Interviewer: The target is Ubiquitin-related modifier 1 from Aspergillus oryzae: MTTDTEINPESARPEAHGSLSVTVEFTGGLEMLFSNERKHSVTLPARLSDGGRPSISFLLEYLVKNVMKDERKELFMLEDNVRPGILVLINDADWELEGEEKYELQPADNIVFVSTLHGG

The starting design is a 71-residue minibinder: SLIIRLLLERAASLEAEVGSYQAAIEALEAAGKPEDEELIRELKIQRGIAEHDHRHTMLAVREQEEIEANQ

Predicted complex (target, then binder):
């Protein structure tokens, strides 16, 4: 136990020089784009090259580039965001309540992508 | 109006779904069995979908109410 609150307590996470691990789940048929695997352990850099923290936006690009096994990117991502009709849950909460693509990932977050067939 | 009534009926149906999922989740979590973890996860996903749909249905109600108030 150190001195209380000389600096912002939320910023007290050690400046991890390594990585951030999250779980990603695909359902509603999306798992077909990702090796027919529902759950993926994803390890991301804890800090981006610009010094920022990885957001859902960063995760989306990472998934398409490094995890996705189907060349039809538009079935998952359109114009730098999820395709309409894909619902995103962040730790069981609709991402619309958490800041959507700008939500900053936290260690051990669980991110679910669900195709709802209502894309359009 | 008929449009608002139909939207409210859908919202009521979605609310009932959410309550059903919530009750099942609470019962399984109270039992605390490790083998139920995957079922709990699935139910939470279904609850999230229904909650999302309910929220957007209620947004549609509010939009329709504004349209009709301006007539």
């Amino acid at each position: 136990m150190t001195t209380d609150t000389e600096i912002n307590p939320e910023s007290a996470r050690p400046e991890a020089h390594g990585s951030l691990s999250v779980t990603v789940e695909f359902t509603g048929g999306l798992e077909m784009l990702f090796s027919n695997e529902r759950k993926h352990s994803v390890t991301l850099p804890a800090r981006l090259s610009d010094g920022g923290r990885p957001s859902i936006s960063f995760l989306l690009e990472y998934l398409v580039k490094n995890v996705m096994k189907d060349e039809r990117k538009e079935l998952f991502m359109l114009e730098d965001n999820v395709r309409p009709g894909i619902l995103v849950l962040i730790n069981d909460a609709d991402w619309e309540l958490e800041g959507e693509e700008k939500y900053e990932l936290q260690p051990a977050d669980n991110i679910v992508f669900v195709s709802t067939l209502h894309g359009g | 109006s008929l449009i608002i009534r139909l939207l409210l009926e859908r919202a009521a149906s979605l609310e009932a779904e959410v309550g059903s999922y919530q009750a099942a989740i609470e019962a399984l979590e109270a039992a605390g069995k490790p083998e139920d973890e995957e079922l709990i996860r699935e139910l939470k996903i279904q609850r999230g979908i229904a909650e999302h749909d309910h929220r957007h249905t209620m947004l549609a109600v509010r939009e329709q109410e504004e349209i009709e108030a301006n007539q």

How does it sit?

Designer: All structures and binding outcomes here are computed, not measured. The binder's second helix lies across the target's strands, with I45 against target L89 and V112, and I49 against target L87 and V114. At one end, binder R41, E42 and K44 meet target E25, R38 and D92, respectively. At the other, binder H52, R55 and H56 gather around target D94 and E96.

Interviewer: Call the best design so far the template. True or false: with A23->M, R41->Y and I49->F, the binder falls behind it.

Designer: True, it is predicted to bind less well. Binder Y41 hydrogen-bonds to target E25 where arginine made a salt bridge. F49 reaches target T116, but binder R55 loses its salt bridge to target D94. M23 has no steady contact, and no single mutation can be blamed.

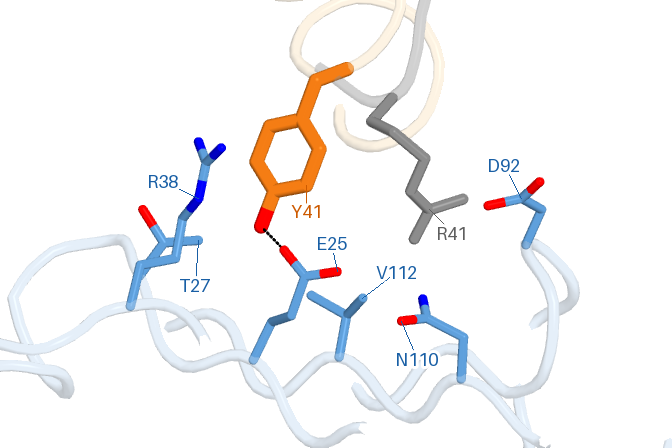
R41->Y near target E25, R38 and N110, with the old side chain gray, the new one orange and target residues blue. Only one of the repeated predictions is pictured each time, with dashes for its possible hydrogen bonds; only those that persist from model to model count as bonds in the text.

Interviewer: Is L39->E bad news for binding?

Designer: No, the prediction is good news, and this becomes the template. Neither side chain at this second-helix position steadily touches the target, so contacts don't explain the gain.

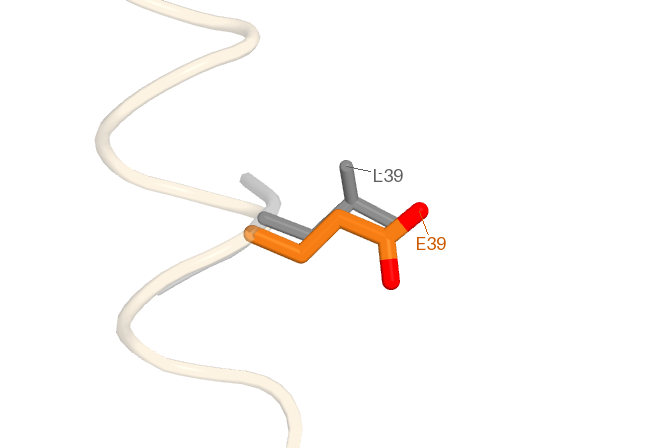
L39->E, with no target residue close enough to draw.

Interviewer: Can I order K44->Y without worrying about losing binding?

Designer: Yes, binding is expected to hold steady. Tyrosine gives up lysine's salt bridge with target D92 but still rests against it, suggesting the charge is dispensable. The template keeps K44.

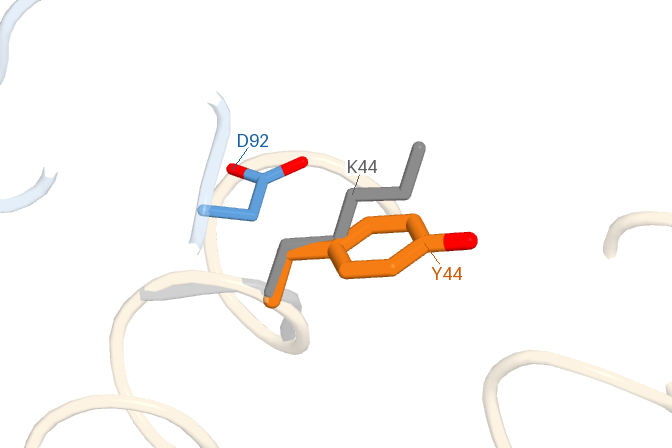
K44->Y beside target D92.

Interviewer: Were the binder to carry R47->Y, G48->Y and H56->S, how would it fare?

Designer: Far worse, by prediction, with no reliable placement on the target. In the template, R47 grazes target D92, G48 skims target L87, L89 and D92, and H56 hydrogen-bonds to target E96. A ring may not fit where glycine sat, though this design doesn't isolate that.

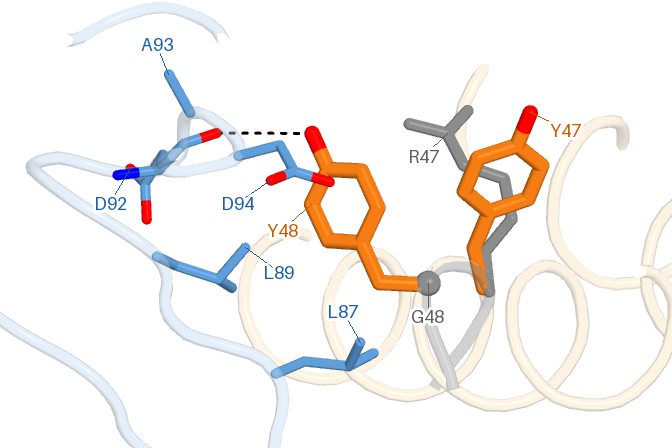
G48->Y and R47->Y near target L87, L89 and D92, with the old binder laid onto the new pose.

Interviewer: Is the R55->K design predicted to bind more strongly?

Designer: No, it is predicted to bind far more weakly. Binder R55 bridges target D94 and E96 while lying against target L97; with lysine, no dependable pose emerges. The charge is unchanged, so arginine's reach and broad guanidinium group probably matter.

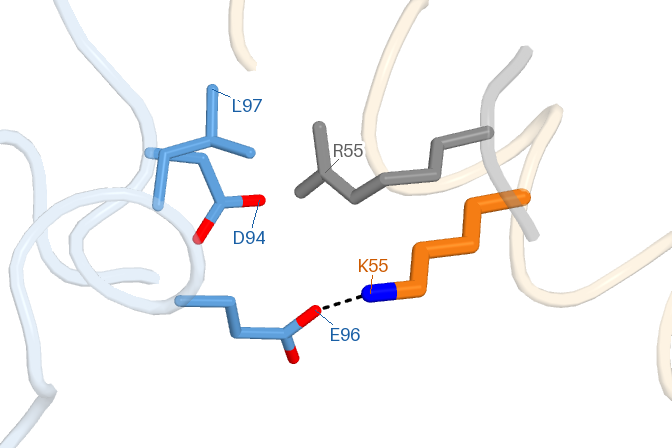
R55->K near target D94, E96 and L97.

Interviewer: Good or bad for binding: H52->V?

Designer: Very bad in the prediction, which leaves the binder's position uncertain. Histidine touches target L87 and hydrogen-bonds to target D94, apparently suiting the border between hydrophobic and acidic surfaces. Valine's shorter side chain cannot make that bond.

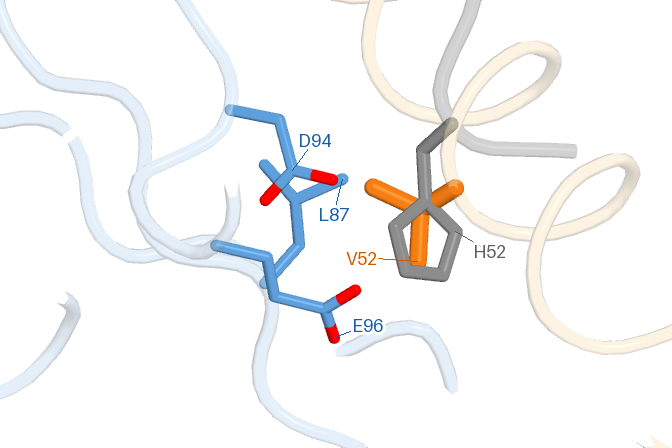
H52->V near target L87, D94 and E96.

Interviewer: True or false: R41->N, E51->Y and H56->K together weaken binding.

Designer: True, predicted binding falls sharply. Binder N41 hydrogen-bonds to target E25 in place of the salt bridge, and K56 leaves target E96 for G120. Binder Y51 settles on target D94 and L97, while R55 loses its bridge to the former and its contact with the latter. Tyrosine may be competing with that arginine.

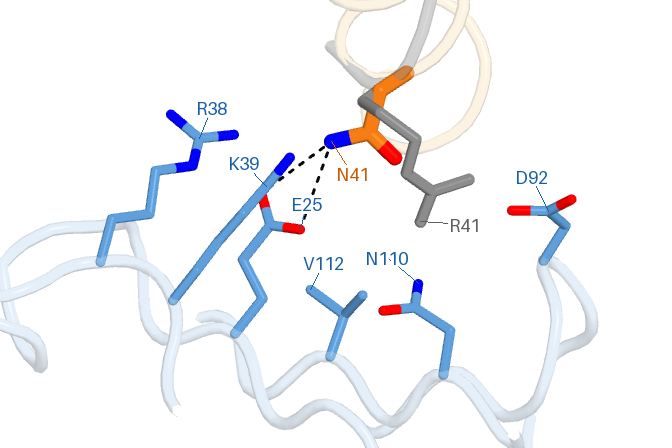
R41->N near target E25, R38 and K39.

Interviewer: Is combining A23->M, G48->L and H52->R bad news?

Designer: Yes, modelled binding drops. Binder M23 still lacks steady contact, L48 meets target L89, and R52 bridges target D94 and E96 but leaves L87. The pose shifts, breaking the salt bridge between binder E42 and target R38. The new contacts seem not to repay those lost.

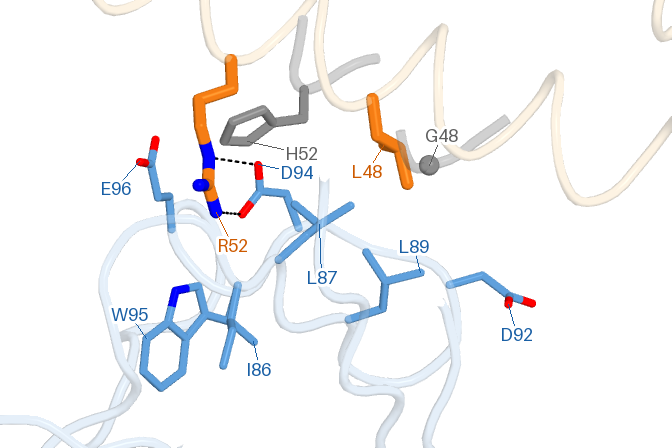
H52->R and G48->L near target L87, L89, D94 and E96.

Interviewer: Can I safely order K44->Y, G48->L and H52->L together?

Designer: No, expect a large drop, with no trustworthy pose. The tyrosine was neutral alone, so suspicion falls on the leucines. One adds bulk where glycine skimmed the target's strands, and the other cannot replace histidine's hydrogen bond to target D94.

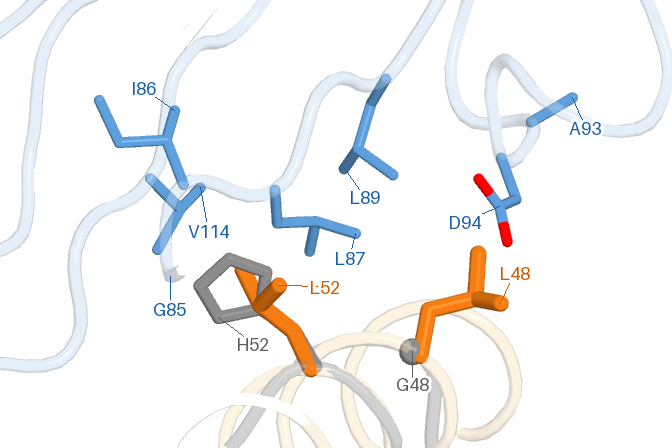
H52->L and G48->L near target L87, L89 and D94, with the old binder laid onto the new pose.

Interviewer: With R41->Q and I49->V, how would the binder compare with the template?

Designer: It is predicted to do better, so both join E39 in the template. Binder Q41 lies against target E25 and hydrogen-bonds to it, replacing the salt bridge. The smaller V49 still touches target L87 and V114. The pair may fit more comfortably, but the credit can't be divided.

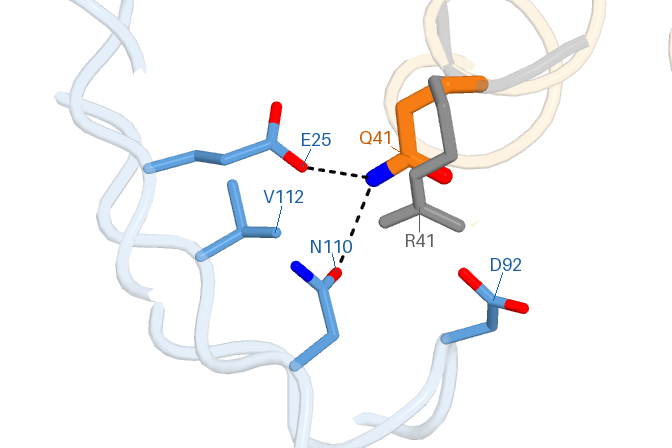
R41->Q near target E25, N110 and V112.

Interviewer: Is a design with E42->Q, H52->K and R55->F predicted to bind more strongly?

Designer: No, its computed binding is far weaker, and its placement is unresolved. It removes the charges that paired binder E42 with target R38 and binder R55 with target D94, along with the histidine that also held D94. Any of these could contribute.

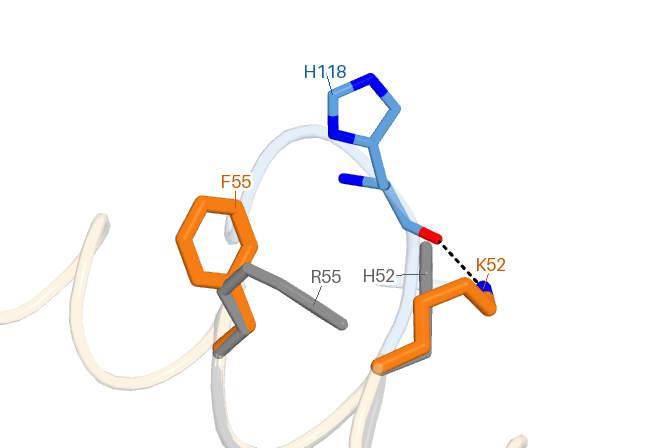
H52->K and R55->F with target H118, the old binder laid onto the new pose.

Interviewer: Good or bad: G19->A with E39->L?

Designer: Bad, by a wide predicted margin. Neither position steadily contacts the target before or after, so the interface offers no explanation. Leucine undoes the earlier favorable mutation, and alanine might also disturb the binder's first helix.

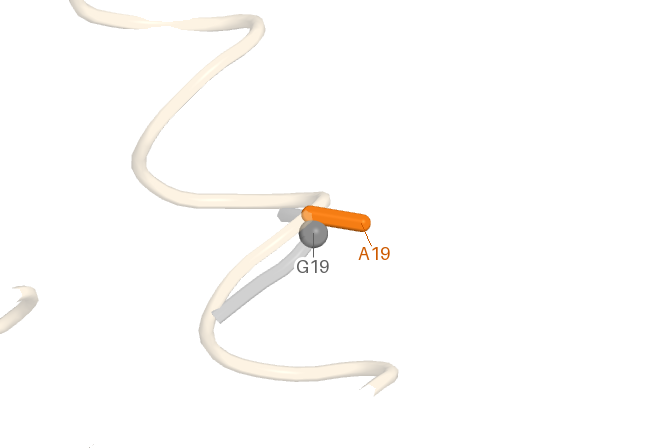
G19->A, with no target residue near enough to show.

Interviewer: True or false: with Q41->W, H52->R and L59->K, the binder no longer matches the template.

Designer: Probably true, though the predicted loss is uncertain. Binder W41 keeps the hydrogen bond to target E25 and spreads onto T27 and R38, while binder E42 loses its salt bridge there. R52 abandons target D94 for T116 and the G85 backbone. Binder K59 makes no lasting contact.

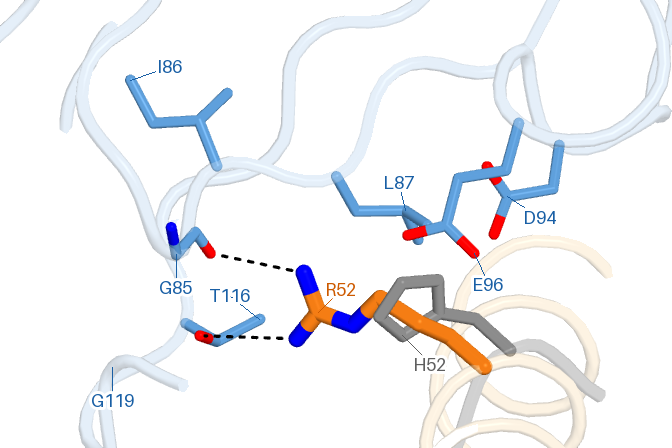
H52->R near target G85, L87, D94 and T116.

Interviewer: Are K33->E, E42->D and D53->F together bad news?

Designer: No, predicted binding improves, and all three enter the template. Binder D53 had no steady contact, whereas F53 lies against target L87 and T116, plausibly extending the hydrophobic interface. D42 preserves the salt bridge to target R38, and E33, in a binder loop, has no steady partner. The ring is a tempting explanation, but it isn't tested alone.

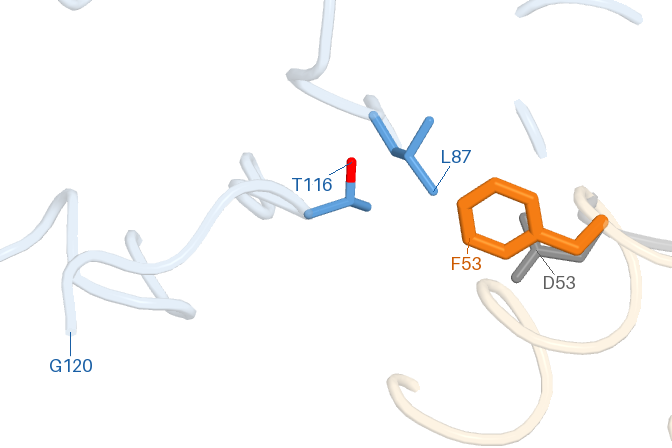
D53->F near target L87, T116 and G120.

Interviewer: Can I order D42->W without losing binding?

Designer: Yes, modelled binding stays about level. Tryptophan only brushes target R38, losing the salt bridge, while binder R10 and F53 pick up contacts with target G119 that may compensate. The template keeps D42.

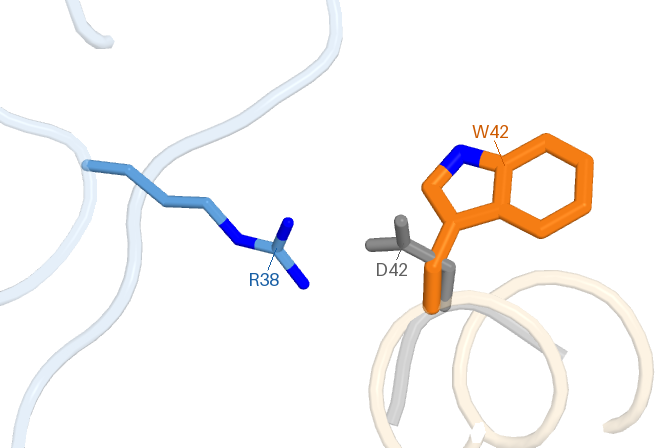
D42->W beside target R38.

Interviewer: Which design comes out best?

Designer: The one carrying K33->E, L39->E, R41->Q, E42->D, I49->V and D53->F. It is predicted to bind far better than the start, with a confidently modelled interface: SLIIRLLLERAASLEAEVGSYQAAIEALEAAGEPEDEEEIQDLKIQRGVAEHFHRHTMLAVREQEEIEANQ

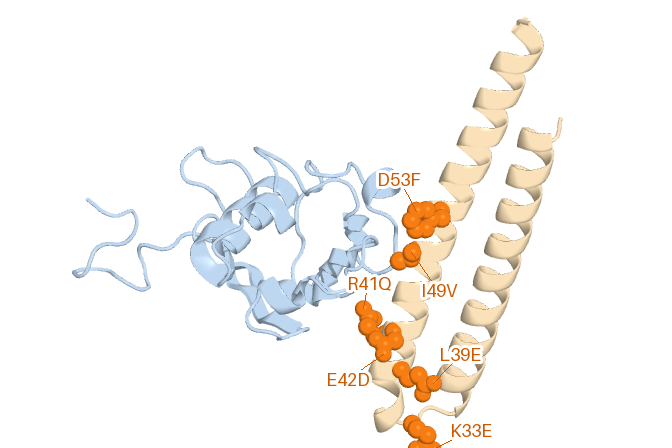
The final complex, with the target pale blue, the binder pale orange and side chains that differ from the start as orange spheres.

Interviewer: What does this target want from a binder?

Designer: The predictions favor a helix with a hydrophobic middle: I45 on target V112, V49 on target L87 and V114, and F53 on target L87 and T116. Most clearly, they favor histidine at binder position 52 and arginine at 55, facing target D94, with H56 bonding to target E96.

The other end seems more forgiving. Binder Q41 suits target E25, and the salt bridges from binder positions 42 and 44 can each be given up with little predicted change. Glutamate beats leucine at binder position 39 despite having no steady contact.

The predictions argue against replacing binder H52 or R55, even with lysine for the arginine. Bulk at binder positions 48 and 51 also looks risky, though that evidence comes only from combined mutations.